# Side-chain swaps in a minibinder against a cadherin-like protein

The target was a cadherin-like domain-containing protein from Acetobacteraceae.

Target sequence: MRGAIGAVAMALLGGAPAVGQSPATPGPTCEVPPFRGMTQPGGADARMSVSNTGGSCRIRLWADVEARQPFASVTLTRPPTQGSVTILPEGVAYRPNPGYRGPDLFEVAASGTVRGNPISGRIRVEVTVLPPP

Starting binder sequence: MSLEELAEEIIERVEEEVNVNRNTVRRVVEEFFRLLAKEKGNLEEAFKALKKKYLEYYKGVNPDDVSYYIAQVYKIFRREWEKYLEEKRR

All structures and effects on binding were predicted computationally, and none was measured.

## Design 1: Glu15 to Arg, Val61 to Ala

Swapping binder Glu15 to Arg and Val61 to Ala decreased predicted affinity. No reliable complex emerged, and both swaps were dropped. Glu15, in the first helix, had formed salt bridges with target Arg58 and Arg60, so a positive charge there was probably repelled. Loop residue Val61 had only grazed the target.

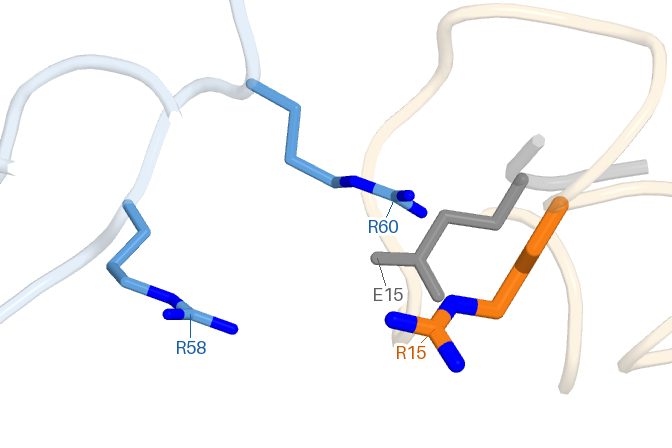
Glu15 to Arg by target Arg58 and Arg60, with the old side chain gray, the new one orange and target residues blue. Dashes in these pictures mark polar contacts in a single prediction; the text counts only contacts that most of the models share.

## Design 2: Arg13 to Trp, Glu30 to Asp, Asp64 to Glu

With Arg13 to Trp, Glu30 to Asp and Asp64 to Glu, the binder was predicted to bind worse. Its placement became uncertain, and it was discarded. Arg13 had sat near the like-charged target Arg68, Glu30 against target Met1, and Asp64 just touching target Arg36. These contacts did not explain the decrease.

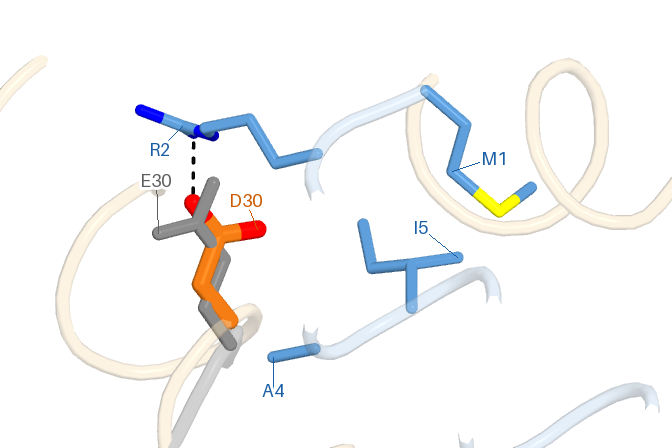
Glu30 to Asp with target Met1, Ala4 and Ile5.

## Design 3: Gly41 to Pro, Tyr57 to Phe

Gly41 to Pro with Tyr57 to Phe lowered predicted affinity. The complex was poorly defined, and neither swap stayed. Tyr57, in the third helix, had hydrogen-bonded to target Glu31 through a hydroxyl that Phe lacks. Proline may also have strained the binder loop near target Leu12.

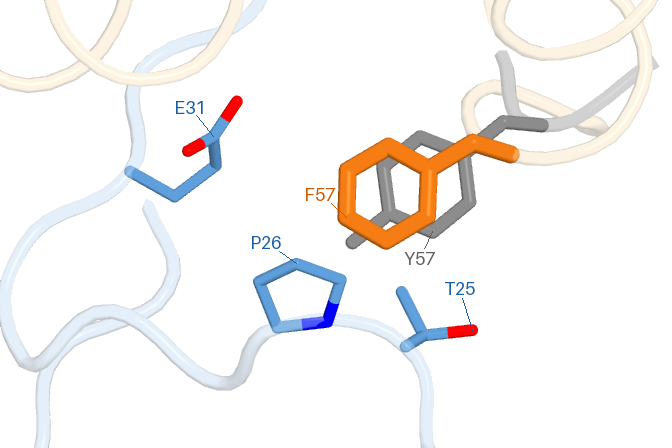
Tyr57 to Phe with target Thr25, Pro26 and Glu31.

## Design 4: Tyr57 to Phe, Pro63 to Ala

Pairing Tyr57 to Phe with Pro63 to Ala was predicted to weaken binding. No dependable pose appeared, so the starting binder stood. Pro63 had no consistent target contact, which made the missing hydroxyl toward target Glu31 the likelier cause.

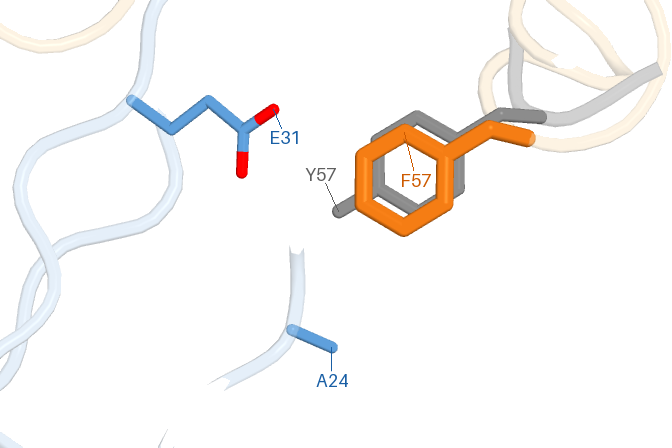
Tyr57 to Phe with target Ala24 and Glu31.

## Design 5: Glu16 to Trp, Val61 to Ser

Swapping Glu16 to Trp and Val61 to Ser increased predicted affinity, making this the best design so far. In the first helix, Trp16 gave up the glutamate's salt bridge to target Arg68 and backbone hydrogen bond to target Trp62, but still lay against Arg68. An aromatic ring can pair well with arginine's flat, charged tip, which may have compensated. Ser61, like Val, only brushed target Pro33, Pro34 and Arg47, while binder Asp65 gained a hydrogen bond to the target Arg36 backbone.

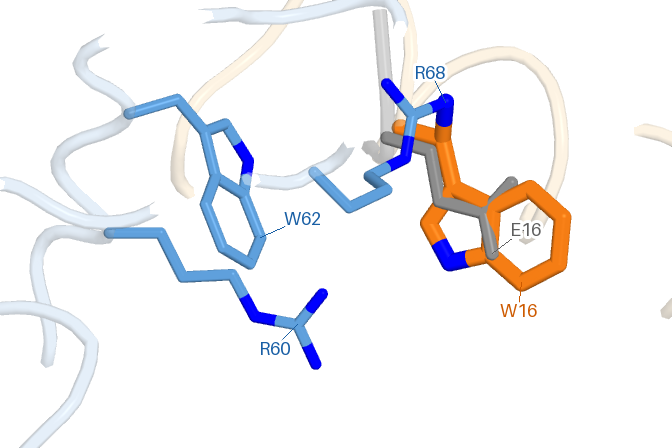
Glu16 to Trp with target Arg60, Trp62 and Arg68.

## Design 6: Leu3 to Lys, Glu15 to Tyr

Leu3 to Lys with Glu15 to Tyr left predicted affinity about unchanged, and neither was adopted. The binder shifted, and Lys3 lost leucine's hydrophobic contacts with target Ile5, Val8 and Ala9. Tyr15 still rested against target Arg60, with a backbone hydrogen bond replacing the salt bridge. A negative charge there therefore seemed dispensable.

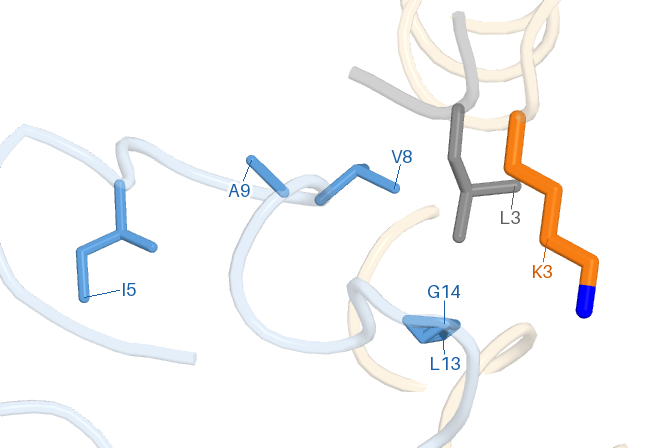
Leu3 to Lys with target Ile5, Val8, Ala9 and Leu13.

## Design 7: Arg13 to Tyr, Glu30 to Ile, Arg34 to Val

The binder carrying Arg13 to Tyr, Glu30 to Ile and Arg34 to Val was predicted to bind worse and was set aside. Tyr13 lost a faint contact with target Arg68. In the second helix, Ile30 settled against target Met1 and Ile5, while Val34 remained peripheral. The contacts offered no clear reason for the decline.

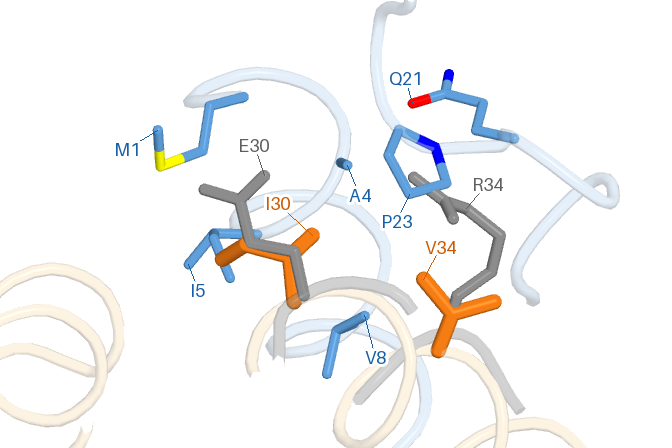
Glu30 to Ile and Arg34 to Val with target Met1, Ile5, Val8 and Gln21.

## Design 8: Tyr69 to Phe, Lys88 to Leu

Predicted affinity increased greatly with Tyr69 to Phe and Lys88 to Leu, and this became the best design so far. Both positions lay in the fourth helix. Phe69 kept the ring against target Pro34, where shedding a hydroxyl may have suited the nonpolar surface. Leu88 lightly touched target Leu13, whereas Lys had no lasting contact. Binder Asn19 also gained a hydrogen bond to the target Val32 backbone. Neither swap could be credited alone.

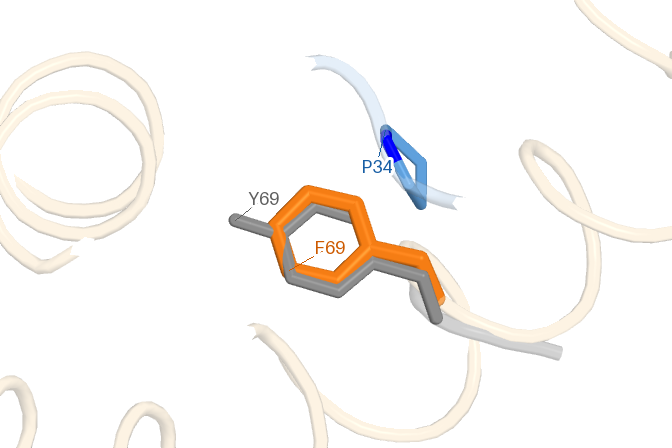
Tyr69 to Phe with target Pro34.

## Design 9: Glu4 to Pro, Tyr84 to Val

Glu4 to Pro and Tyr84 to Val sharply decreased predicted affinity. The binder could not be placed reliably, and both were rejected. Glu4 had leaned on target Ile5, and Tyr84 on target Leu13. Proline may have disturbed the first helix, and Val was perhaps too short to replace the ring.

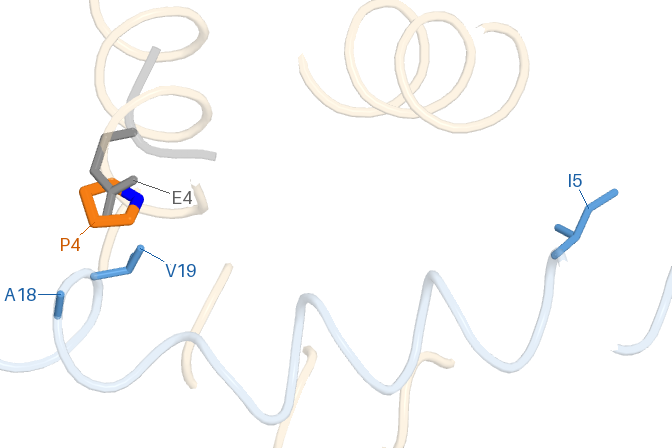
Glu4 to Pro with target Ile5, Ala18 and Val19.

## Design 10: Glu4 to Ile, Lys40 to Leu

With Glu4 to Ile and Lys40 to Leu, the design was predicted to bind worse and was not kept. The pose moved, separating binder positions 3 and 4 from target Ile5. The loop side chain at 40 went from grazing target Leu12 to grazing Arg2 and Gly6. Neither new hydrophobic residue found a firm partner.

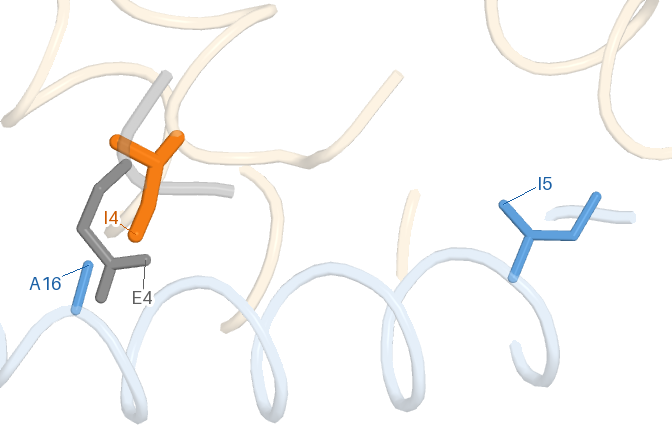
Glu4 to Ile with target Ile5 and Ala16.

## Design 11: Gly41 to Asn, Tyr84 to Gln

Swapping Gly41 to Asn and Tyr84 to Gln brought a large decrease in predicted affinity, so both were dropped. Asn41 hydrogen-bonded to the target Leu12 backbone and contacted Leu12 and Leu13. However, Gln84 lost tyrosine's contact with Leu13, and the shifted binder's Val20 left target Ile59. The new contacts apparently did not offset the rearrangement.

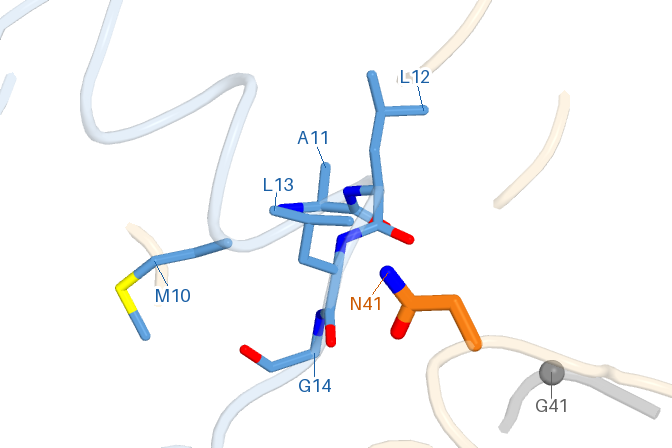
Gly41 to Asn with target Ala11, Leu12 and Leu13.

## Design 12: Ser61 to Asn, Asp65 to Tyr, Tyr84 to Ile

Ser61 to Asn, Asp65 to Tyr and Tyr84 to Ile together decreased predicted affinity, and none was retained. In a shifted pose, Asn61 met target Pro33 and hydrogen-bonded to the Pro34 backbone. Tyr65 still lay against target Phe35 and Arg36 but lacked aspartate's salt bridge, and Ile84 lost target Leu13. Either loss could have mattered.

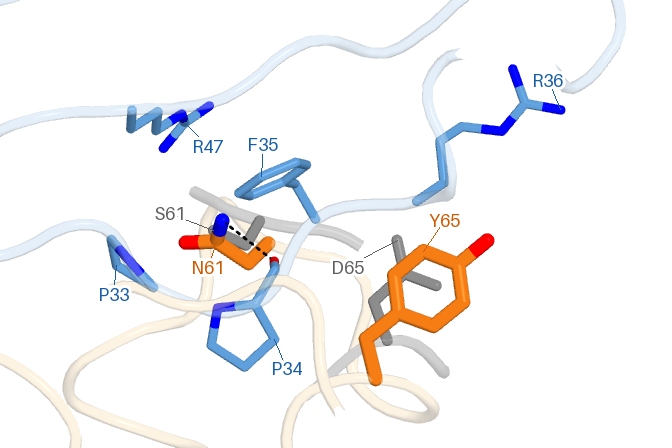
Asp65 to Tyr and Ser61 to Asn with target Pro33, Pro34, Phe35 and Arg36.

## Design 13: Glu17 to Gln, Ala37 to Ser, Tyr58 to Phe

The combination of Glu17 to Gln, Ala37 to Ser and Tyr58 to Phe was predicted to bind worse and was discarded. Gln17 stayed marginal beside target Val65, and Ser37 touched target Leu12 as well as Val8. Loop residue Phe58 still covered target Pro33 and Pro34 but could not hydrogen-bond to Glu31, a plausible cost. Binder Val20 also lost its packing against target Ile59 and Arg60.

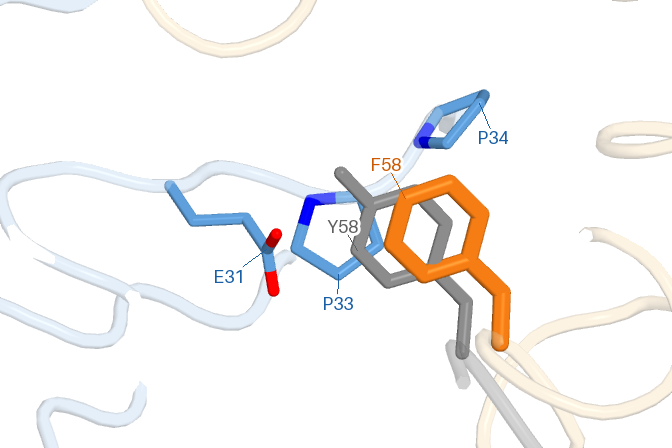
Tyr58 to Phe with target Glu31, Pro33 and Pro34.

## Design 14: Glu30 to Ile, Phe69 to Tyr

Predicted affinity fell steeply with Glu30 to Ile and Phe69 to Tyr, and neither stayed. Tyr69 still met target Pro34, but the pose changed and position 30 moved from target Met1 to the edge of Pro17 and Ala18. The result fitted a preference for Phe69, although Ile30 had also appeared in a design predicted to bind worse.

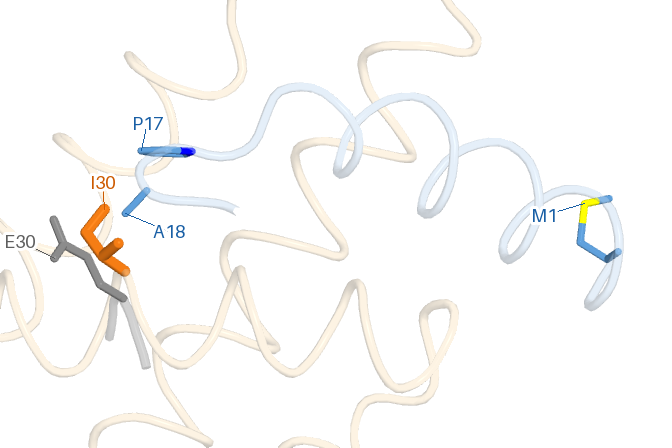
Glu30 to Ile with target Met1, Pro17 and Ala18.

## Design 15: Asp64 to Trp, Asp65 to Ser

With Asp64 to Trp and Asp65 to Ser, the binder was predicted to bind much worse. It had no well-defined pose and was dropped. These fourth-helix swaps removed the negative charges beside target Arg36, and losing Asp65's salt bridge probably mattered more than losing Asp64's glancing contact.

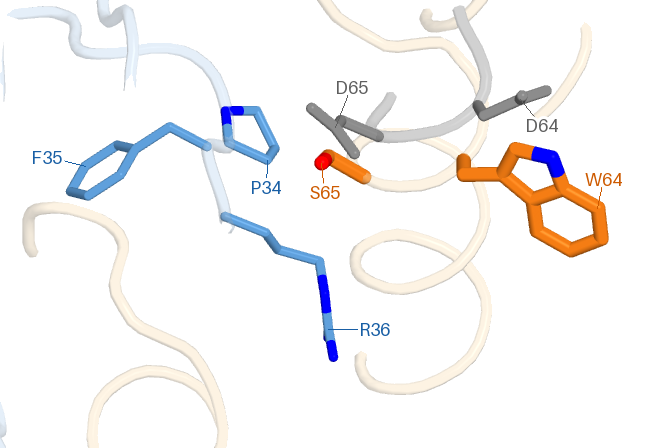
Asp65 to Ser and Asp64 to Trp with target Pro34, Phe35 and Arg36.

## Design 16: Asn23 to Val, Phe33 to Trp

Asn23 to Val with Phe33 to Trp greatly decreased predicted affinity, and both second-helix swaps were rejected. Val23 kept the contact with target Cys30. Phe33 had nestled against target Ile5 and Val8, whereas Trp33 met Leu13, Ala16 and Pro17 in a shifted complex. The larger ring may not have fitted the original site.

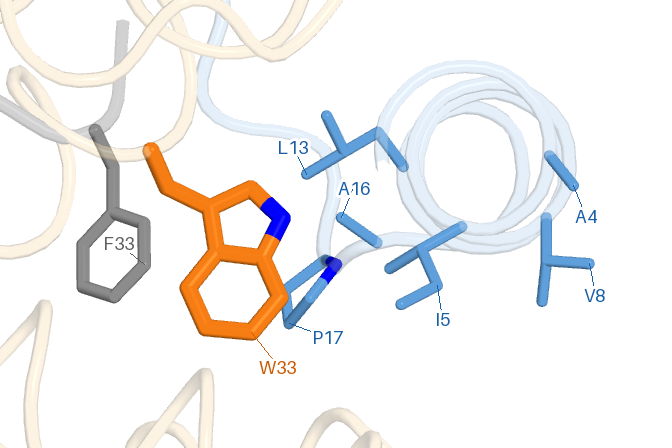
Phe33 to Trp with target Ile5, Val8, Leu13, Ala16 and Pro17.

## Design 17: Val20 to Ala, Tyr57 to His

Swapping Val20 to Ala and Tyr57 to His was predicted to make binding much worse, and neither was kept. Loop residue Val20 had contacted target Phe35, Ile59 and Arg60, and its backbone had hydrogen-bonded to that of Arg60. Ala20 held none of these contacts. The shorter His57 lost the hydrogen bond to target Glu31, so either site could have been responsible.

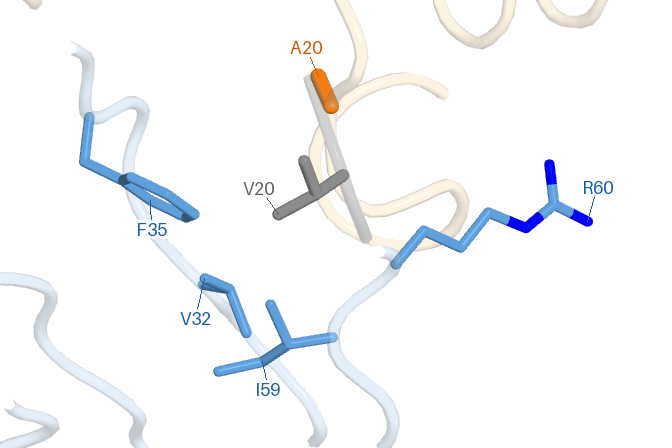
Val20 to Ala with target Phe35, Ile59 and Arg60.

## Design 18: Asn21 to Arg, Tyr57 to His, Asp65 to Ser

Asn21 to Arg, Tyr57 to His and Asp65 to Ser lowered predicted affinity sharply. No trustworthy complex formed, and all were dropped. Asn21 had touched target Val32 and hydrogen-bonded to the Arg58 backbone, where a long, positive side chain probably fitted poorly. The other swaps altered the binder's partners for target Glu31 and Arg36.

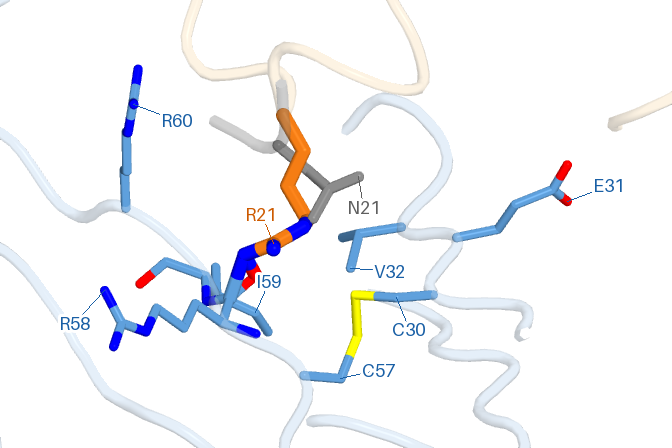
Asn21 to Arg with target Val32, Arg58 and Arg60.

## Design 19: Val20 to Gly, Tyr58 to Trp, Leu85 to Val

Val20 to Gly, Tyr58 to Trp and Leu85 to Val increased predicted affinity and were carried forward. Gly20 lost valine's packing but kept the backbone hydrogen bond to target Arg60, and neighboring Asn19 gained contacts with target Phe35 and Leu61. Glycine's flexibility may have let the loop settle in a way Ala had not. Trp58, which has a ring NH donor, preserved the hydrogen bond to target Glu31 and covered Pro33 and Pro34. Val85 lost a faint contact with target Leu13. The individual contributions remained unresolved.

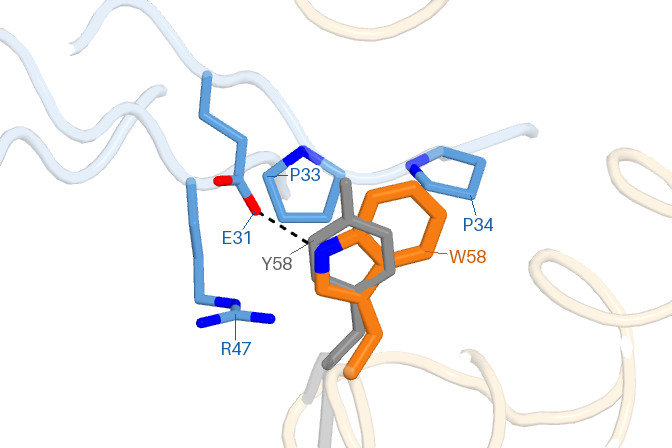
Tyr58 to Trp with target Glu31, Pro33, Pro34 and Arg47.

## The final design

Design 19 was the best overall, with a confidently modelled interface and far higher predicted affinity than the start. It carried Glu16 to Trp, Val20 to Gly, Tyr58 to Trp, Val61 to Ser, Tyr69 to Phe, Leu85 to Val and Lys88 to Leu.

Final sequence: MSLEELAEEIIERVEWEVNGNRNTVRRVVEEFFRLLAKEKGNLEEAFKALKKKYLEYWKGSNPDDVSYFIAQVYKIFRREWEKYVEELRR

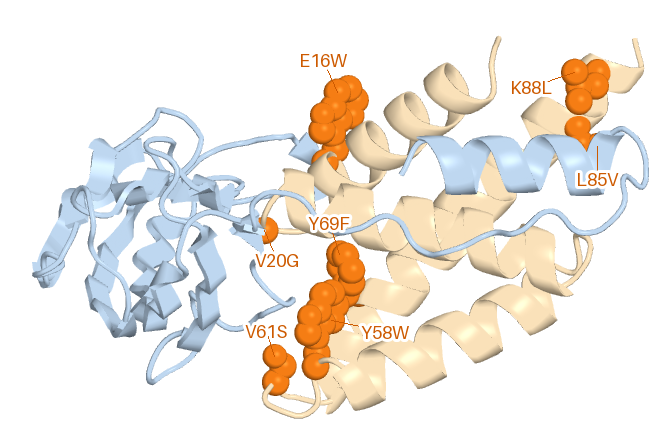
The final complex, with the target pale blue, the binder pale orange and the changed side chains as orange spheres.

## What the target wants from a binder

The predictions favored a binder that hydrogen-bonded along the target's exposed backbone. Binder Asn19, Gly20 and Asn21 engaged target Trp62, Arg60 and Arg58, while Asn23, Thr24 and Arg27 engaged Cys30, Val32 and Pro28.

Around target Glu31, Pro33 and Pro34, they favored aromatic rings, with hydrogen-bond donors at binder Tyr57 and Trp58 and a nonpolar Phe69. Target arginines were met by acidic, aromatic or polar partners: binder Asp65 and Tyr68 at Arg36, Glu15 at Arg60, Trp16 at Arg68 and Ser61 at Arg47. Binder Trp81 covered target Leu12.

Since swaps always came in groups, the cautions were inferences. The predictions disfavored Arg at binder positions 15 and 21, Phe or His at 57, Phe at 58, Trp at 33, and replacing Asp65 or Tyr84. Added hydrophobic bulk near the target's N-terminal segment often accompanied a shifted pose, and extra contacts there did not ensure higher predicted affinity.